# Reshaping an antibody against a DUF2653 family protein

The target is a DUF2653 family protein from Aneurinibacillus: MKLYFSEQDIIDSCCVFAARQHGCHPEDMEVDLQFHPDQGVHANVRSRLEHAWFHEQDLVDSIAFYLVEYHCFISEHLKVDLTFSEPNGIGAEIIVA

The starting antibody Fv, with heavy (HC) and light (LC) chains each numbered sequentially: VH: EVQLVQSGAEVKKPGASVKVSCKASGYTFTDYYIYWVRQAPGQGLEWIGEIDPENGNANFNEKFKSRATLTVDTSTSTAYLELSSLRSEDTAVYYCARADRDGYWGQGTLVTVSS VL: DIQMTQSPSSLSASVGDRVTITCKASQNIYSLLAWFQQKPGKAPKGLIYSASNLLSGVPSRFSGSGSGTDFTLTISSLQPEDFATYYCQQHDSSSATFGQGTKVEIK

Predicted structure:
Amino acid sequence: MKLYFSEQDIIDSCCVFAARQHGCHPEDMEVDLQFHPDQGVHANVRSRLEHAWFHEQDLVDSIAFYLVEYHCFISEHLKVDLTFSEPNGIGAEIIVA
Amino acid sequence: EVQLVQSGAEVKKPGASVKVSCKASGYTFTDYYIYWVRQAPGQGLEWIGEIDPENGNANFNEKFKSRATLTVDTSTSTAYLELSSLRSEDTAVYYCARADRDGYWGQGTLVTVSS
Amino acid sequence: DIQMTQSPSSLSASVGDRVTITCKASQNIYSLLAWFQQKPGKAPKGLIYSASNLLSGVPSRFSGSGSGTDFTLTISSLQPEDFATYYCQQHDSSSATFGQGTKVEIK
Repeated sequence: MKLYFSEQDIIDSCCVFAARQHGCHPEDMEVDLQFHPDQGVHANVRSRLEHAWFHEQDLVDSIAFYLVEYHCFISEHLKVDLTFSEPNGIGAEIIVA
Repeated sequence: EVQLVQSGAEVKKPGASVKVSCKASGYTFTDYYIYWVRQAPGQGLEWIGEIDPENGNANFNEKFKSRATLTVDTSTSTAYLELSSLRSEDTAVYYCARADRDGYWGQGTLVTVSS
Repeated sequence: DIQMTQSPSSLSASVGDRVTITCKASQNIYSLLAWFQQKPGKAPKGLIYSASNLLSGVPSRFSGSGSGTDFTLTISSLQPEDFATYYCQQHDSSSATFGQGTKVEIK
């Protein structure tokens, strides 16, 4: 089975994951998702007092966390691939085994 | 300065209850979860549970779920742990902590349960 | 519930030694792992969050690595103030459990 995450789906996943890391609420997080040819997909994740950079593995972990915690997936069955295309921008493909 | 200040030491008999307070200052109390941890003498850290001060929702370690109650008073920025049906093995130092990466901890509250 | 298993339970080491402590989760916890230091009679002190990020003021001789289920805390050159008990903690989902601790003692 394949799932597709839009840019907003990835942002929402990052908000939820970062909120767990910081012990706060997802709605207090701001996520700026970016693509650079040399660095790939990454995000600036900000709360009221701090910010952090999420690199590829952090984004993959965010998506997996979101699927497992809110949609009853099993993390060992997920393969997450971040994607970038000119027409669609930043996204993700998830293969569910 | 973020600070978590806990209530003083308690001595209780088996079967009683204890209520430990944790007063927070230096930040917006409702922005962060508070979690409770205990440590029996000579033992490791044991997570009891956590509470969201914004809505009062709590999660518990299954071991404590039937005996522990977590509450908050947002008007005083204070979190409370109540543990009922105390036994001698509940003798421990009880800590509150802000559940964030900076790891702000209260000073601990010794609860002694003895007959 | 997620079980966290630390290894070793204790170790003896000399000042200047490289010390490695491991922590294993019973299921995938991503990078949601913290390391704490505790000295006798004191509250725990945070060292590392999200598996590998040092907290402010923590000496650079401390480092963390790992993701998923297997995590490592390393002290590259042990100092006198580093003799303490170390705990890993997971905070995945709606739980936050600790490993049993690793006591680092003077040899």

All structures and binding effects here come from calculation, not experiment.

## The light-chain loops and the target helices

What happens with HC p.Ala99Ser + LC p.Leu32Gly + LC p.His91Gly + LC p.Ser93Pro? Predicted binding is greatly reduced, and no reliable pose emerges. In the parent sequence, the best design so far, LC Leu32 rests against target Phe17, Gln21 and Phe65, while the backbones of LC His91 and Ser93 hydrogen-bond to target Arg20. Glycine removes packing surface and proline constrains the backbone, so both patches may suffer.

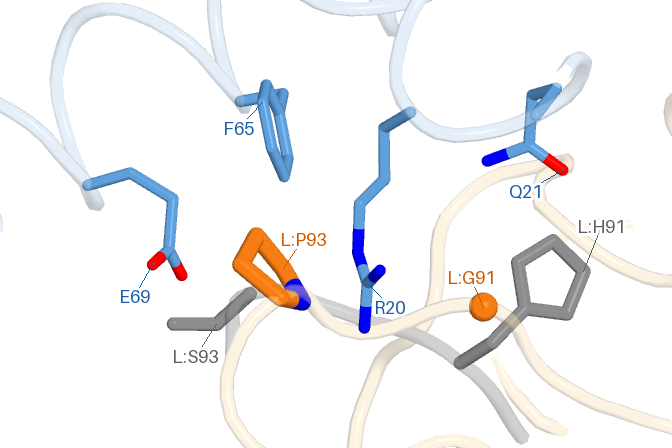
LC p.Ser93Pro + LC p.His91Gly near target Arg20 and Glu69, with old side chains gray, new ones orange and target residues blue. Here and below, any dashes link polar atoms that lie close in one sampled model; the text counts only contacts that most of the models share.

How does HC p.Arg101Ser + LC p.Tyr30Ala + LC p.Leu32Asp fare? It is strongly disfavored by the calculation, which cannot settle on a complex. HC Arg101 gives up a salt bridge to target Glu50, and LC Tyr30 loses the ring that covers target Phe17, Asp61, Ala64 and Phe65. LC Asp32 would also put a charge against those phenylalanines, probably at a cost.

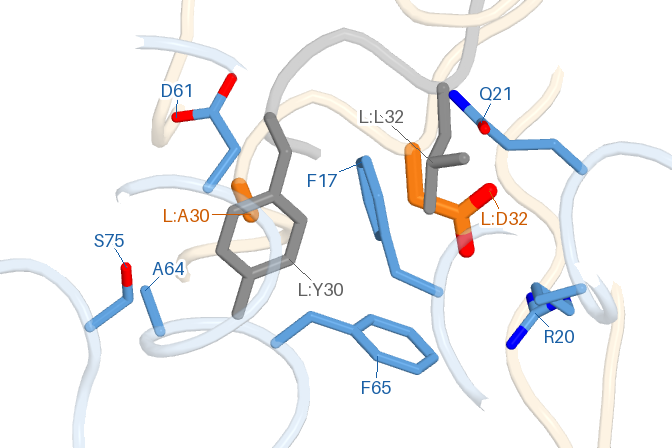
LC p.Tyr30Ala + LC p.Leu32Asp beside target Phe17 and Phe65.

## The heavy chain near target His25 and Glu27

What about HC p.Asp31Ser + HC p.Glu54Lys + LC p.Ser31Asn? This design is predicted to bind more tightly and becomes the parent sequence. HC Lys54 still lies against target His25, losing a hydrogen bond there but replacing a like-charge encounter with target Glu27 with a salt bridge. HC Ser31 sheds both a salt bridge to target Arg48 and a like-charge approach to target Asp28. LC Asn31 turns a glancing contact with target Gln21 into a hydrogen bond. Better charge matching plausibly helps, though no change is isolated.

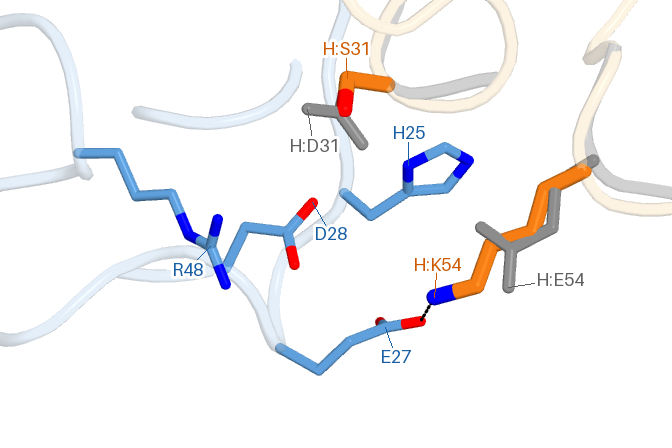
HC p.Asp31Ser + HC p.Glu54Lys with target His25, Glu27, Asp28 and Arg48.

What does HC p.Lys54Asp do alone? It is predicted to be very harmful, leaving the pose uncertain. Aspartate cannot keep lysine's salt bridge and probably repels target Glu27. Being shorter, it may also miss the hydrogen bond to target His25 that the original glutamate makes.

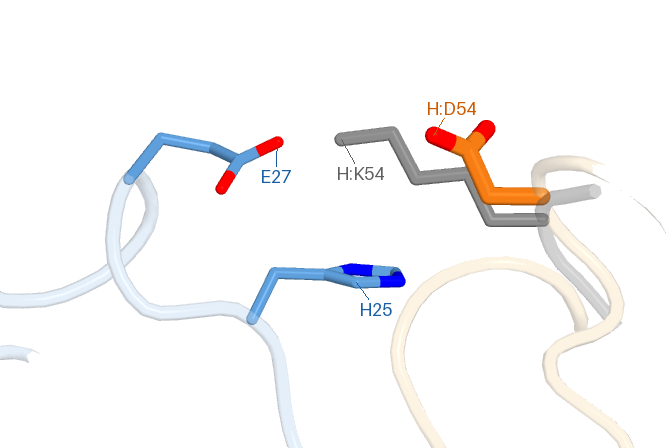
HC p.Lys54Asp beside target His25 and Glu27.

## The first loop of each chain and its neighbors

Where does LC p.Tyr30Arg + LC p.Ser93Arg + LC p.Ser95Gly lead? The variant is predicted to bind far more weakly, with no dependable structure. A charged side chain replaces the LC Tyr30 ring on a largely nonpolar patch. The other changes may disturb the hydrogen bonds from LC Ser93 to target Glu69 and from the LC Ser95 backbone to target Arg20.

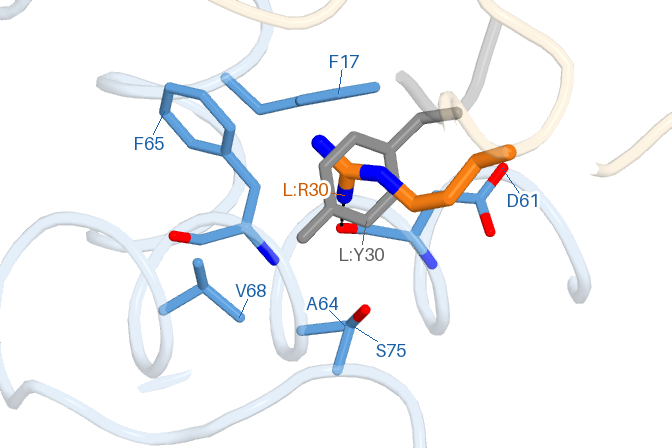
LC p.Tyr30Arg among target Phe17, Asp61, Ala64 and Phe65.

And HC p.Tyr33Ile + LC p.Tyr30Thr + LC p.Asn31Glu? This step is computed to be highly unfavorable, and the antibody cannot be placed with confidence. LC Thr30 probably covers less helix than tyrosine, while LC Glu31 replaces a hydrogen-bond partner of target Gln21 with an acid near target Asp61. HC Tyr33 bonds to target Gly23 through its backbone, so that change is harder to interpret.

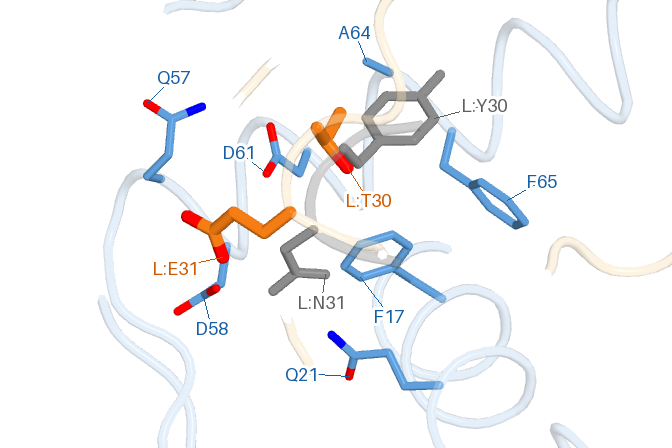
LC p.Tyr30Thr + LC p.Asn31Glu, overlaid on the parent pose, near target Phe17, Gln21 and Asp61.

What follows from HC p.Ser31Asp + HC p.Lys54Glu + HC p.Ala99Gly + LC p.Ser94Asp? Predicted binding is reduced, and the antibody sits differently. HC residue 54 leaves target Glu27 for Arg46, HC Asp31 meets target Asn44 and His51, and the backbone of HC residue 99 switches from target Gly23 to Glu50. The restored acids may favor this move, although the starting design holds the original pose with both.

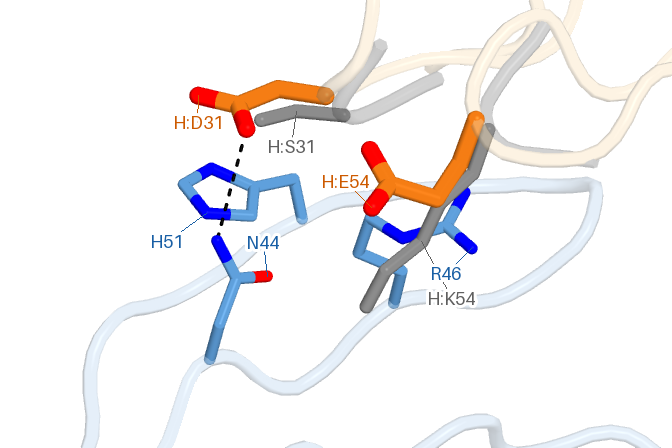
HC p.Ser31Asp + HC p.Lys54Glu near target Asn44, Arg46 and His51, with the parent overlaid on the new pose.

## Around target Arg20 to His25

How does the calculation treat HC p.Asp100Gln? It favors the change, which is carried forward. Both residues merely graze target His22 and Gly23, so direct contacts do not explain the gain. Elsewhere, LC Leu32 and His91 gain contacts with target Arg20, while LC Ser93 loses packing against target Glu69. Removing the charge may let the interface settle differently.

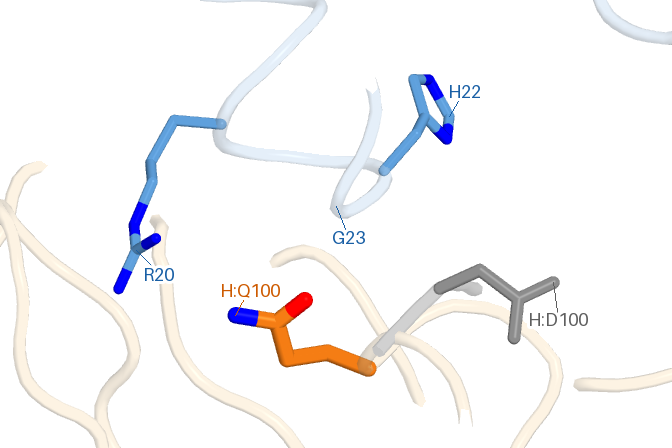
HC p.Asp100Gln with target Arg20, His22 and Gly23.

What would you expect of HC p.Tyr33Val + HC p.Arg101Tyr + LC p.Asn31Gly? Predicted binding is sharply reduced. HC Val33 keeps the backbone bond to target Gly23, and HC Tyr101 still touches target His22 but loses the salt bridge to target Glu50. LC Gly31 bonds to target Asp61 instead of Gln21. The LC His91 backbone also releases target Arg20, so several losses may contribute.

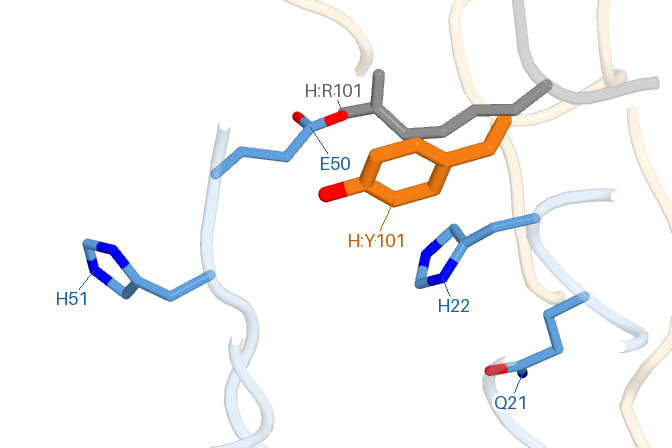
HC p.Arg101Tyr beside target His22 and Glu50.

How about HC p.Ser31Val + HC p.Lys54Val + LC p.Asp92Thr? The calculation strongly disfavors it and yields no trustworthy pose. LC Thr92 removes an acid near target Glu69, but HC Val54 cannot pair with target Glu27, and HC Val31 adds a nonpolar branch where serine only brushes the target. These costs may outweigh any relief.

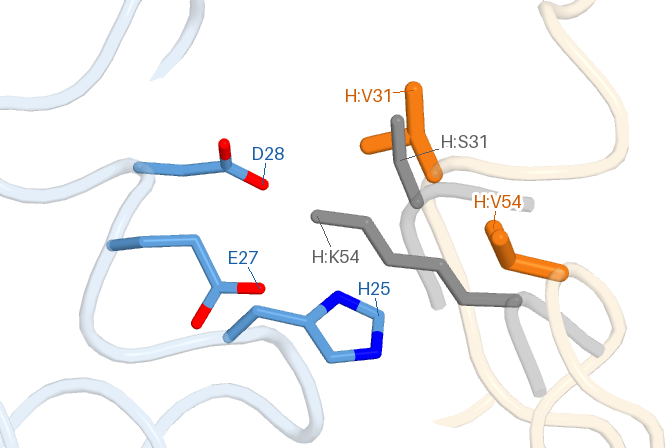
HC p.Ser31Val + HC p.Lys54Val, overlaid on the parent pose, near target His25, Glu27 and Asp28.

What comes of HC p.Arg101Ser + LC p.His91Phe + LC p.Ser93Gly + LC p.Ser94Asp? Predicted binding is improved, and all four changes join the parent sequence. HC Ser101 keeps the hydrogen bond and packing with target His22, so the lost salt bridge to target Glu50 appears dispensable here. LC Phe91 and Gly93 retain backbone bonds to target Arg20, which LC Asp94 only skims. LC Asn31 gains packing against target Phe17, and LC Ser50 a bond to target Gln21. Credit belongs to the combination.

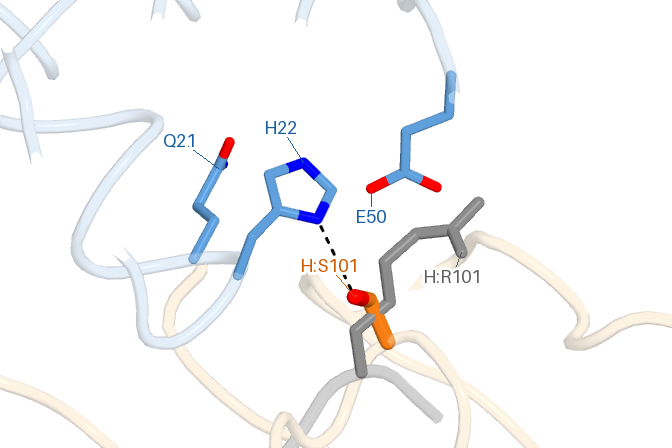
HC p.Arg101Ser with target Gln21, His22 and Glu50.

Which way does HC p.Ser101Glu go? It is computed to be unfavorable. Glutamate preserves serine's contacts with target His22 but brings negative charge close to target Glu50, making repulsion a likely cause. HC Tyr33 also loses its packing against target Gly23.

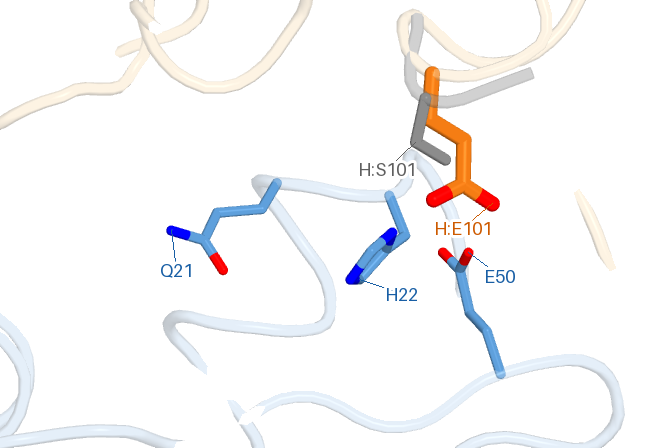
HC p.Ser101Glu beside target His22 and Glu50.

## Across the heavy-chain loops

What is the effect of HC p.Thr28Trp + HC p.Ser31Asn + HC p.Tyr32Glu? The step is predicted to be very harmful, with no convincing complex. In the parent sequence, HC Thr28 makes no lasting contact, the HC Ser31 backbone bonds to target His25, and HC Tyr32 leans on target Cys24. Exchanging that ring for an acid may cost packing near an already acidic surface.

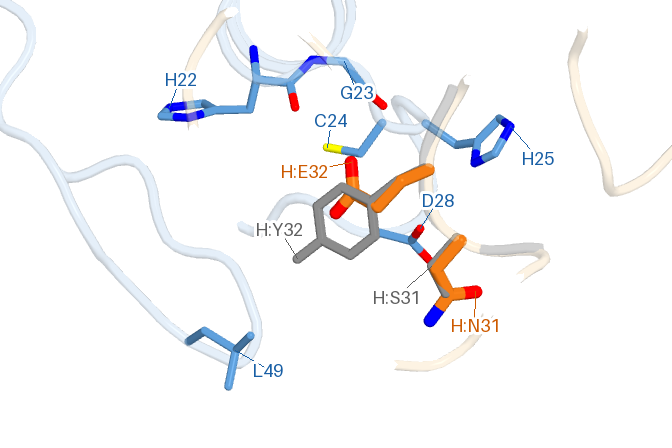
HC p.Ser31Asn + HC p.Tyr32Glu, overlaid on the parent pose, near target Cys24, His25 and Asp28.

What about HC p.Tyr35His + HC p.Asn55Gly + HC p.Ala99Leu? Together they are predicted to be helpful, and they enter the parent sequence. None of these positions does more than graze the target, before or after. However, HC Gln100 now packs against target His22 and Gly23, and HC Ser101 pairs backbones with target Gln21, while the recently gained LC Asn31 and Ser50 contacts disappear. The benefit may come indirectly, through loop shape.

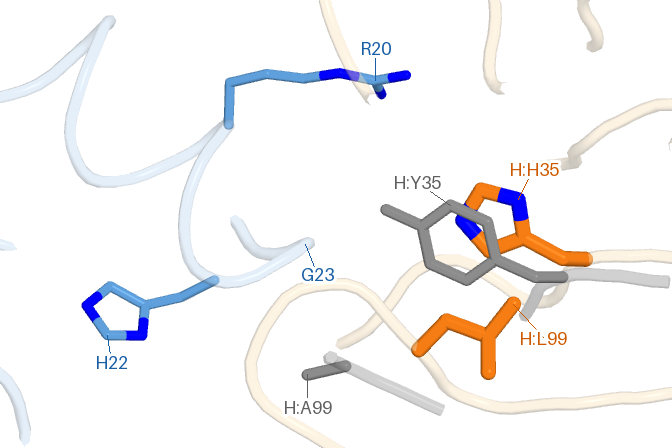
HC p.Ala99Leu + HC p.Tyr35His near target Arg20, His22 and Gly23.

What if HC p.Lys54Glu + HC p.Ser101Arg + LC p.Phe91His restores three starting residues? The result is predicted to bind much more weakly. HC Arg101 recovers its salt bridge to target Glu50 but lacks serine's hydrogen bonds to target Gln21 and His22. HC Glu54 again faces target Glu27, and both LC His91 and HC Gln100 lose bonds to target Arg20. The recovered bridge apparently cannot compensate.

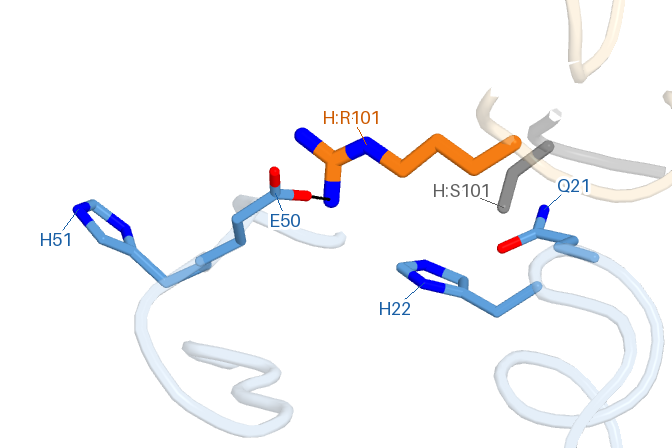
HC p.Ser101Arg with target Gln21, His22 and Glu50.

## The whole interface

The best design combines the changes from steps 3, 8, 11 and 14, and is predicted to bind far more tightly than the start, in a confidently modelled complex: VH: EVQLVQSGAEVKKPGASVKVSCKASGYTFTSYYIHWVRQAPGQGLEWIGEIDPKGGNANFNEKFKSRATLTVDTSTSTAYLELSSLRSEDTAVYYCARLQSDGYWGQGTLVTVSS VL: DIQMTQSPSSLSASVGDRVTITCKASQNIYNLLAWFQQKPGKAPKGLIYSASNLLSGVPSRFSGSGSGTDFTLTISSLQPEDFATYYCQQFDGDSATFGQGTKVEIK

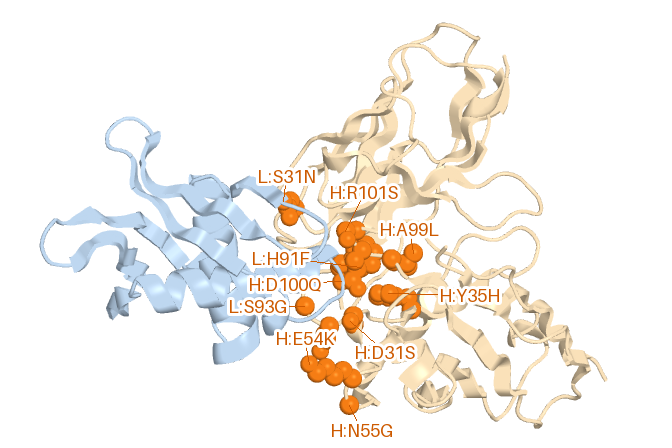
The final complex, with the target pale blue, the antibody pale orange and side chains that differ from the start as orange spheres.

So what does this target want? The predictions favor aromatic or nonpolar side chains, LC Tyr30 and Leu32, over target Phe17 and Phe65, with neutral LC Asn31 bonding to target Gln21. Target Arg20 is held by acidic HC Glu50 and the backbones of LC residues 91, 93 and 95.

Along target Gln21 to Glu27, they favor neutral, polar HC Gln100 and Ser101, the rings of HC Tyr32 and Tyr33, HC Asp52 bonding to target His25, and positive HC Lys54 opposite target Glu27.

Single changes argue against aspartate at HC 54 or 100 and glutamate at HC 101. The predictions also disfavor shrinking or charging LC Tyr30 and Leu32, though that evidence comes only from combined changes.